Interviewer: The target is an imelysin-like domain-containing protein from Actinomycetes.

Target sequence: MSIELVANVGKLKDVVAGLQYKPEDLANGASDLIEEVQNTKITGEEEAFSHIDLVDFSGNVEGAQQAYASLRPGLEKIDANLVNQIDQQFRAVLTVLDGYRDPSALGGYRTYTPALQASDAPKLTAVIQPLHQSLSTVAQKVVSPN

Starting minibinder: SWTVRLVRVRPVAPVRNIDEDRLQESLQRKAEEIVAEQTEDEAVVRVSVPVFRKGSNRPGALLLELRVRRH

Here is the predicted structure of the unmutated complex.
């Protein structure tokens, strides 16, 4: 199978450097990153989770956490209970992911073998779902004037 | 053979000091995964790609829209 990747990494880096980050973009982006992980697991199809290495999983979680960190000071003034809930949910996910760290592995996480997926996908799904649900409400709170 | 092109980058979170070599590797792996499961001759797909800063092993993510086309 032959694939021509036309994406220029230098140009991609330049595009990223020029992005503008509105609160609703950050909120929607955080939710979408977690949704991508959740949708793979929630579908329950065997190939769905095989598209996410634990490095990819961790990247989505960390990216969502960075977007949320930018929103957190303002969101805390709007809904401190939601902030406390999201903080706890991120901690729970990151604690679970820490259990898969392997400094000797490429990317720093254990290989996501079929055996590991079969044994652990339910746990990963269970810890991700609450976080996604909470993050899905953030965009409405940060853009709704009423 | 397949062509994979960047359509856009969604603004999720700022990422600075990007490790370009690791980003190239991440993009290549994602392109291979997308193409392996593609059932249409052309599609626009949304994917997240792990991104690393230079000197850090802590991944973040870029949220991309990619056009995949078979020829």
């Amino acid at each position: 199978m032959s694939i021509e990747l036309v994406a220029n990494v230098g140009k991609l880096k330049d595009v990223v450097a020029g992005l503008q980050y509105k609160p609703e973009d950050l909120a929607n982006g955080a939710s979408d990153l977690i949704e991508e992980v959740q949708n793979t697991k929630i579908t329950g199809e065997e190939e769905a989770f095989s598209h996410i290495d634990l490095v990819d999983f961790s990247g989505n979680v960390e990216g969502a956490q960075q977007a949320y960190a930018s929103l957190r000071p303002g969101l805390e003034k709007i809904d401190a209970n939601l902030v406390n809930q999201i903080d706890q949910q991120f901690r729970a996910v990151l604690t679970v992911l820490d259990g898969y760290r392997d400094p000797s592995a490429l990317g720093g996480y254990r290989t996501y073998t079929p055996a590991l997926q079969a044994s652990d996908a339910p746990k990963l799904t269970a810890v991700i779902q609450p976080l996604h649900q909470s993050l899905s409400t953030v965009a409405q709170k940060v853009v709704s004037p009423n | 053979s397949w062509t994979v092109r960047l359509v856009r980058v969604r603004p999720v979170a700022p990422v600075r000091n990007i490790d370009e070599d690791r980003l190239q590797e991440s993009l290549q792996r994602k392109a291979e995964e997308i193409v392996a499961e593609q059932t249409e001759d052309e599609a626009v797909v949304r994917v997240s790609v792990p991104v690393f800063r230079k000197g850090s092993n802590r991944p973040g993510a870029l949220l991309l829209e990619l056009r995949v086309r078979r020829h």

Designer: Every structure and binding outcome discussed here is a computational prediction, not a measurement.

Interviewer: What does the binder edit V12R do?

Designer: Predicted affinity is much lower. The binder's V12 sits in a loop against G29, in a target helix. Glycine leaves room for a compact neighbor to approach closely, and a long, charged arginine may be hard to accommodate there. The mutant has no reliable placement, so its contacts are unknown.

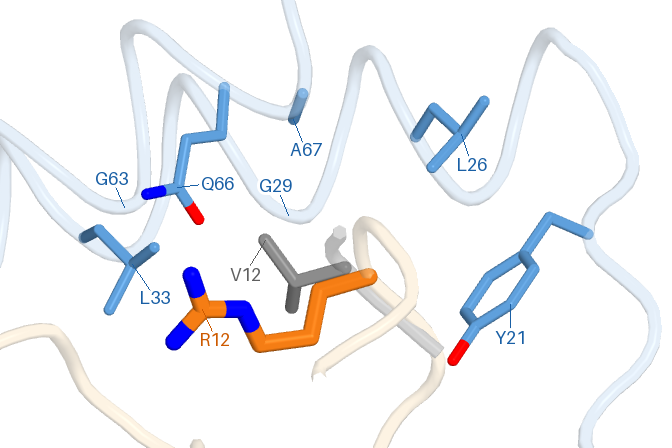
Binder edit V12R near target G29, L33 and A67, with the old side chain gray, the new one orange and target residues blue. Each close-up shows one of several predicted models, with close polar atoms joined by dashes; the text counts only contacts that most of the models share.

Interviewer: And S48Y, in the binder's second strand?

Designer: Computed binding drops sharply. Serine hydrogen bonds to target E36 and N60, and its backbone also bonds to E36. Tyrosine keeps a hydroxyl but carries it at the far end of a large ring, probably out of position for those partners. The complex becomes uncertain.

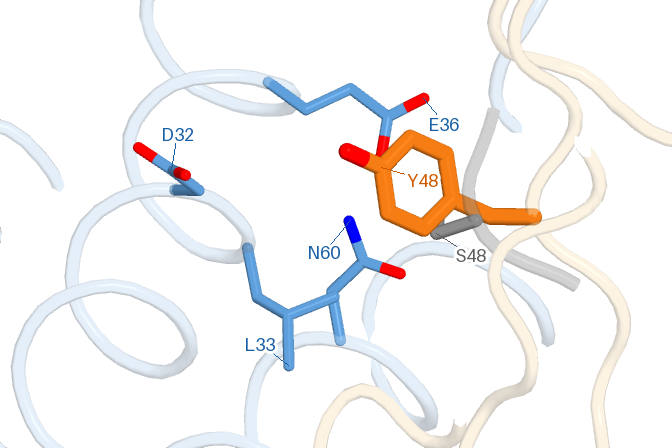
S48Y overlaid on the earlier pose, beside target E36 and N60.

Interviewer: What about L27K, A36P and V47E together?

Designer: That mutant is a far poorer predicted binder, with no dependable pose. In the binder's helix, L27 touches target L12 and A36 has no steady partner, while strand residue V47 grazes target E36. Lysine puts a charge on a hydrophobic contact, proline can break a helix, and glutamate brings acid near acid. Any of these could contribute.

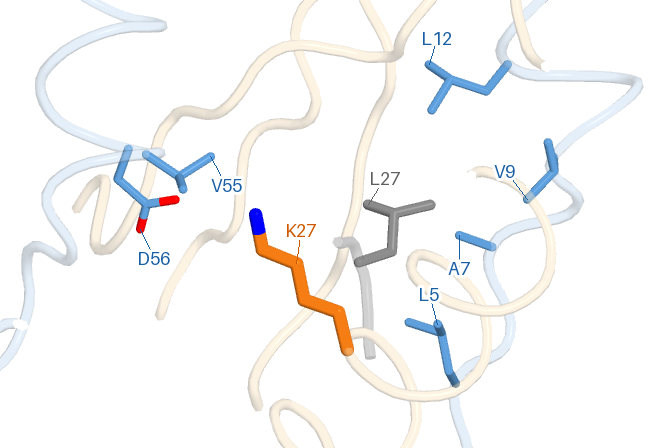
L27K overlaid on the earlier pose, near target L5, V9 and L12.

Interviewer: How does L23Q fare?

Designer: The modelled interaction gets much weaker. L23 reaches from the binder's helix to target V9 and L12, both hydrophobic. Glutamine is similar in size, but its amide needs hydrogen-bond partners that those side chains cannot supply. That mismatch may be why the binder no longer settles into a clear position.

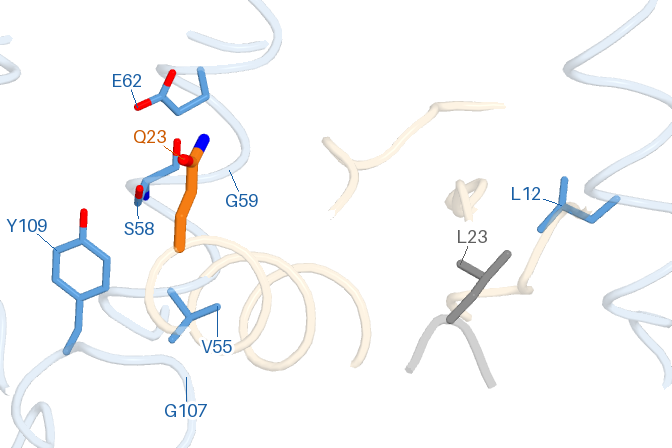
L23Q overlaid on the earlier pose, with target L12, V55 and G59.

Interviewer: What happens with P11M?

Designer: Predicted affinity decreases. The binder's P11 nestles against target L19, Y21 and D25, and its ring restrains the loop backbone. Methionine is hydrophobic too, but flexible, so the loop may lose the shape that fits this patch. The new placement is too uncertain to confirm that.

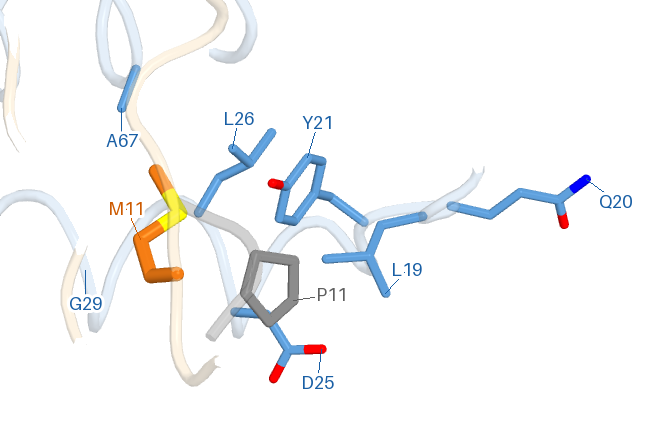
P11M with target L19, Y21 and D25.

Interviewer: Suppose the binder takes R5V, I18E and L27W.

Designer: Computed binding goes down steeply, and the docking is unresolved. Originally, binder R5 in the first strand lies against target V6, loop residue I18 against target K13 and V16, and L27 against target L12. Valine shortens the first contact, glutamate could suit the lysine but hardly the valine, and tryptophan adds considerable bulk. Their effects cannot be separated.

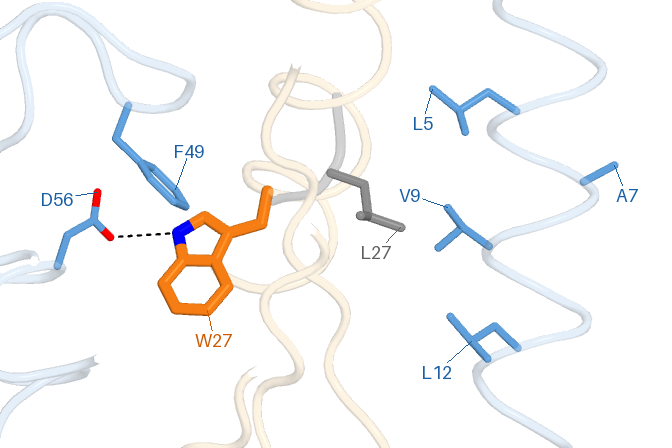
L27W among target L5, V9 and L12.

Interviewer: And P59W by itself?

Designer: It makes a much poorer predicted binder. The binder's P59, in a loop, fits closely against target S58 and G59. Tryptophan may be too large for so close an approach, and it also gives up proline's backbone restraint. No trustworthy pose emerges to distinguish those explanations.

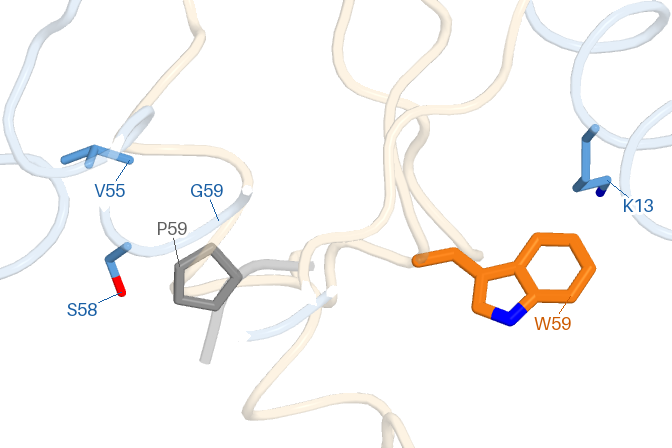
P59W overlaid on the earlier pose, beside target V55, S58 and G59.

Interviewer: What comes of combining R5H, L6K and L62F?

Designer: Predicted affinity falls a long way, leaving the arrangement in doubt. Binder R5 loses the long chain that meets target V6. Binder L6, which brushes target A7 and L12, becomes charged. Binder L62, in the third strand, contacts target L12 and V16, where a rigid ring might fit less well than leucine. No single edit can be blamed.

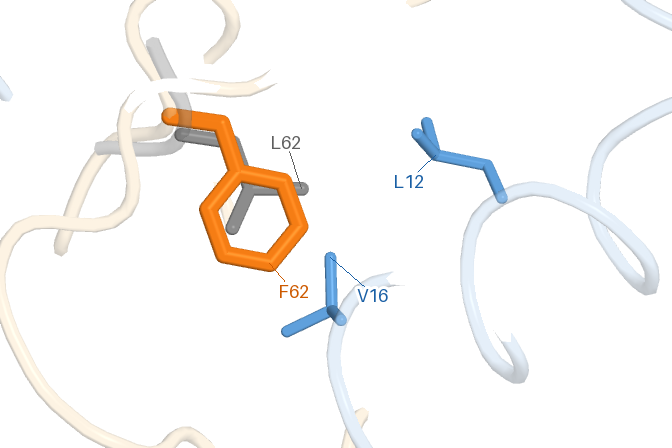
L62F next to target L12 and V16.

Interviewer: What does K30G do in the binder's helix?

Designer: The modelled interaction weakens greatly. K30 forms a salt bridge with target D56. Glycine removes that positive charge and also tends to destabilize helices, so both the contact and its support may suffer. The mutant cannot be placed with confidence.

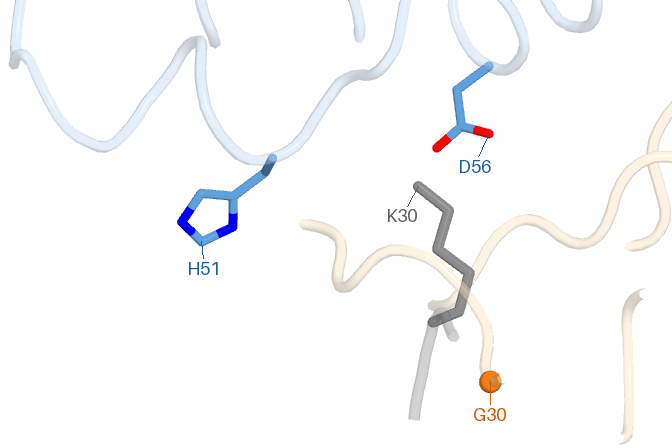
K30G overlaid on the earlier pose, near target H51 and D56.

Interviewer: How about Q24A, S48T and P59R?

Designer: Computed binding is far lower, without a credible pose. Alanine trims the binder's helical Q24, which touches target V9. Threonine keeps the hydroxyl that binder S48 offers to target E36 and N60, but adds a methyl group. Arginine replaces the compact proline beside target S58 and G59. Since these come together, threonine alone might still be tolerated.

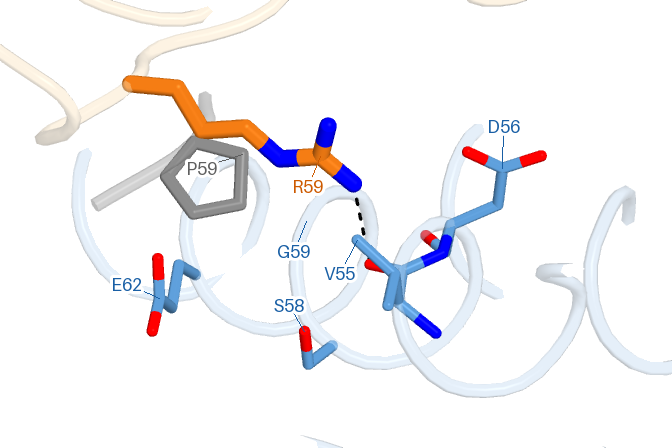
P59R with target D56, S58, G59 and E62.

Interviewer: And K30T?

Designer: Predicted affinity is lower, though the loss is smaller than with glycine. Threonine cannot make the salt bridge to target D56 either, and the pose is again uncertain. Both replacements are consistent with a need for positive charge here, although both also suit a helix less well than lysine. The starting design is still the current lead.

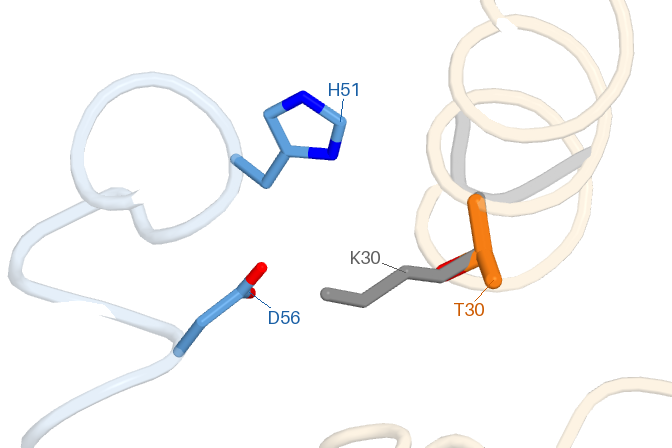
K30T overlaid on the earlier pose, near target H51 and D56.

Interviewer: What does G60T do in the binder's third strand?

Designer: Predicted affinity increases greatly. The binder's glycine only skims target G59 and G63, whereas threonine rests against target E62. Other binder residues gain contacts too: F52 with target V55, R58 with target R101, and A61 with target G59. Threonine favors strand geometry, so it may steady this region as well as adding surface. This mutant becomes the current lead, and G60T carries forward.

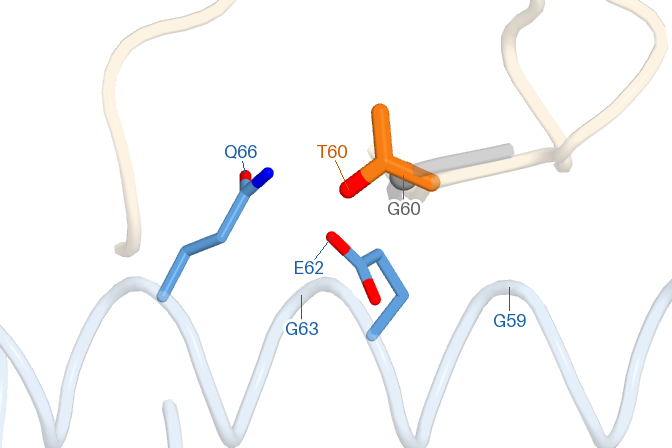
G60T beside target G59, E62 and G63.

Interviewer: What about A61S, next door?

Designer: Computed binding goes down relative to the current lead. The binder's alanine sits against target G59 and shares a backbone hydrogen bond with it. Serine still touches G59 and adds a hydrogen bond to target N60, but the backbone bond disappears, as does the contact between binder L27 and target L12. The new bond apparently fails to repay what is lost.

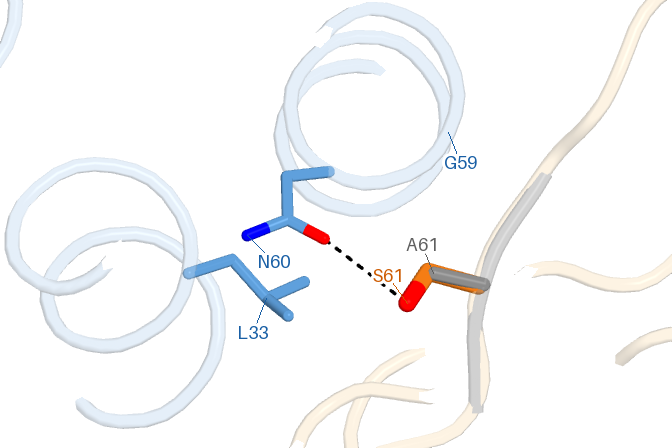
A61S with target L33, G59 and N60.

Interviewer: How does V12R behave with G60T in place?

Designer: It gives a poorer predicted binder than the current lead. This time the pose is clear, and arginine touches target G29 as valine does, without finding a polar partner. Binder L6 gains contacts with target V6 and L12, and binder I18 with target V16. Meanwhile binder L27 parts from target L12, and binder R46 loses its close packing with target D32. These mixed changes offer no simple explanation.

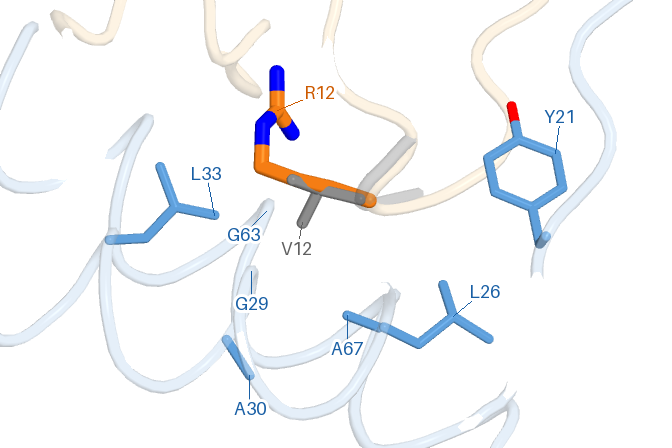
V12R near target L26, G29 and L33.

Interviewer: And R22Y, in the binder's helix?

Designer: The modelled interaction gets far weaker. R22 makes only glancing contact with target G107, and tyrosine finds no steady partner. Yet the whole pose shifts: binder R5 leaves target V6, binder L27 leaves target L12, and binder R29 loses its salt bridge to target D56. Losing a positive charge near an acidic surface may matter, but the local contacts do not explain so large an effect.

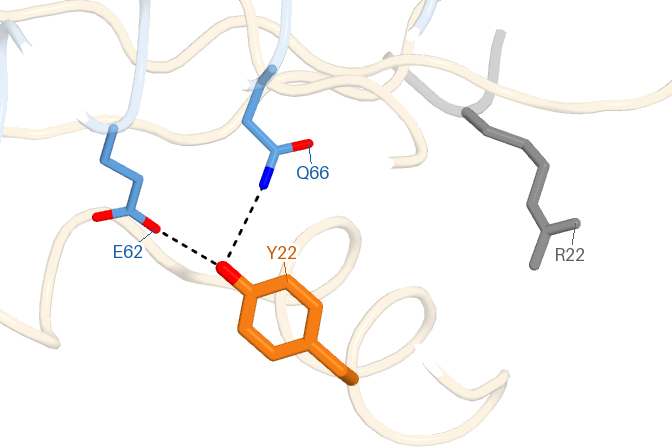
R22Y with the old binder overlaid on the new pose, near target E62 and Q66.

Interviewer: What follows from V9F, F52H and T60V together?

Designer: Predicted affinity is much lower, and the binder's position is unclear. In the current lead, binder V9 in the first strand meets target V15 and L19, loop residue F52 meets target V55 and G107, and T60 meets target E62. The edits add bulk at the first site, add polarity at the second and remove a hydroxyl at the third. Which matters most is unknown.

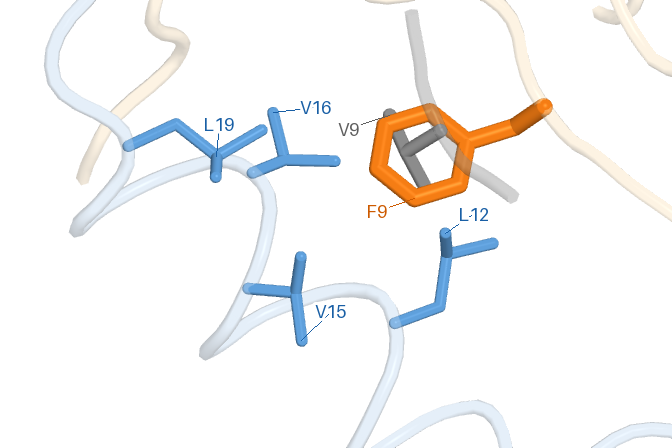
V9F among target L12, V15, V16 and L19.

Interviewer: What is the effect of A13M?

Designer: Computed binding falls sharply. In the binder's loop, A13 lies against target Q66 and A67. Methionine keeps both contacts and gains a backbone hydrogen bond to target Y21. Binder L6 also gains contacts with target V6 and L12, while binder L27 loses target L12. The longer side chain may strain the fit, but the contacts alone do not account for the drop.

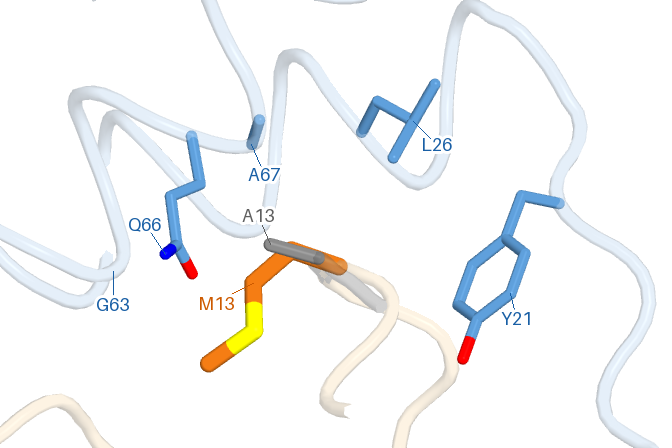
A13M with target Y21, Q66 and A67.

Interviewer: And L27Q?

Designer: This is a much poorer predicted binder, with no well-defined complex. A polar amide replaces the leucine that meets target L12. Unlike the lysine and tryptophan edits here, this one comes alone, so it shows the position is sensitive. Leucine might support the binder's own fold as well as the interface.

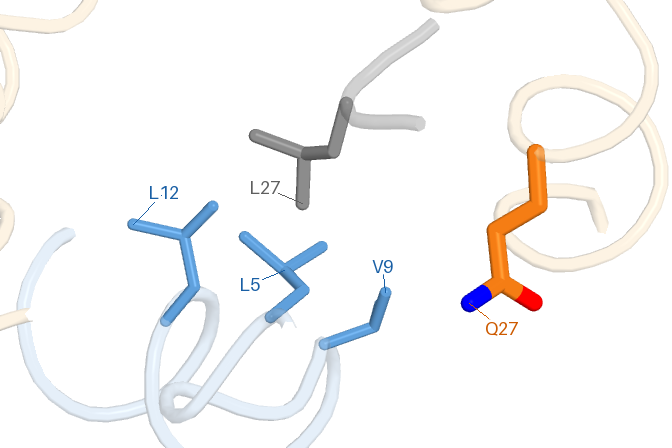
L27Q overlaid on the earlier pose, near target L5, V9 and L12.

Interviewer: What about V12R with E33R and E37R?

Designer: Predicted affinity is higher than the current lead's. In that design's helix, E33 has no steady partner and E37 just grazes target F49. Now binder R33 lies against target E46 and hydrogen bonds to the backbone of target E45, while binder R37 forms a salt bridge with E45. Binder R12 trades target G29 for contact with target L19 and a hydrogen bond to target Q66.

The region around it rearranges. Binder V9, P14 and V15 gain contacts with target Y21, A17 and V16, respectively, while binder V9, P11 and A13 lose target V15, L19 and A67. Because V12R alone lowers predicted affinity, the gain plausibly comes from the two charge reversals facing an acidic loop, though neither is isolated and R12 may act differently in their company. All three edits carry forward.

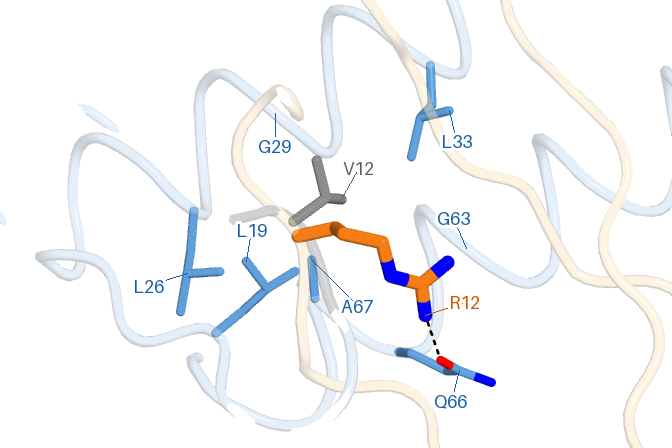
V12R with target L19, G29 and Q66.

Interviewer: Which design is best overall?

Designer: The one combining G60T, V12R, E33R and E37R. Its predicted affinity is far higher than the starting design's, and its interface is modelled with confidence.

Final sequence: SWTVRLVRVRPRAPVRNIDEDRLQESLQRKAERIVARQTEDEAVVRVSVPVFRKGSNRPTALLLELRVRRH

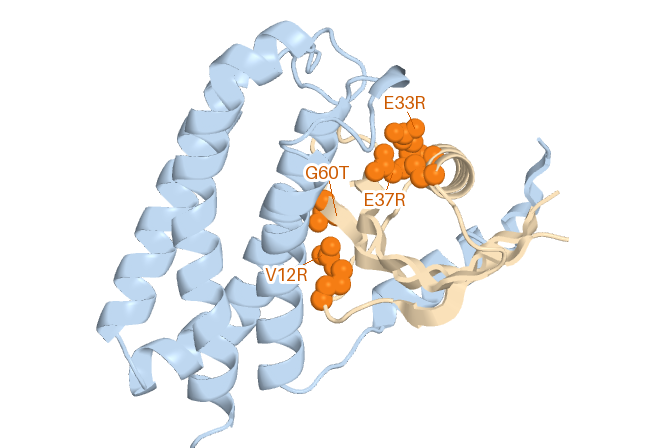
The whole final complex, with the target pale blue, the binder pale orange and side chains that differ from the start as orange spheres.

Interviewer: So what does this target want from a binder?

Designer: The predictions favor a hydrophobic patch alongside a positively charged one. Binder W2 and V4 pair through their backbones with the target's first strand, and leucines at binder positions 6, 23 and 62 gather around target L12. Leucine is also preferred to glutamine at binder position 27, although its direct contact is absent from the final model. On the charged side, binder R29, K30, R33 and R37 face the acidic group of target E45, E46, E47 and D56, while binder R10 and R46 pair with target D32.

Where the chains approach closely, the predictions favor compact binder residues: prolines at 11 and 59, alanines at 13 and 61, serine at 48 for hydrogen bonding, and threonine in place of glycine at 60. They argue against enlarging those side chains further, making the helix's leucines polar, or replacing binder R22 or K30 with neutral residues. Arginine at binder position 12 is supported only together with the two helix arginines.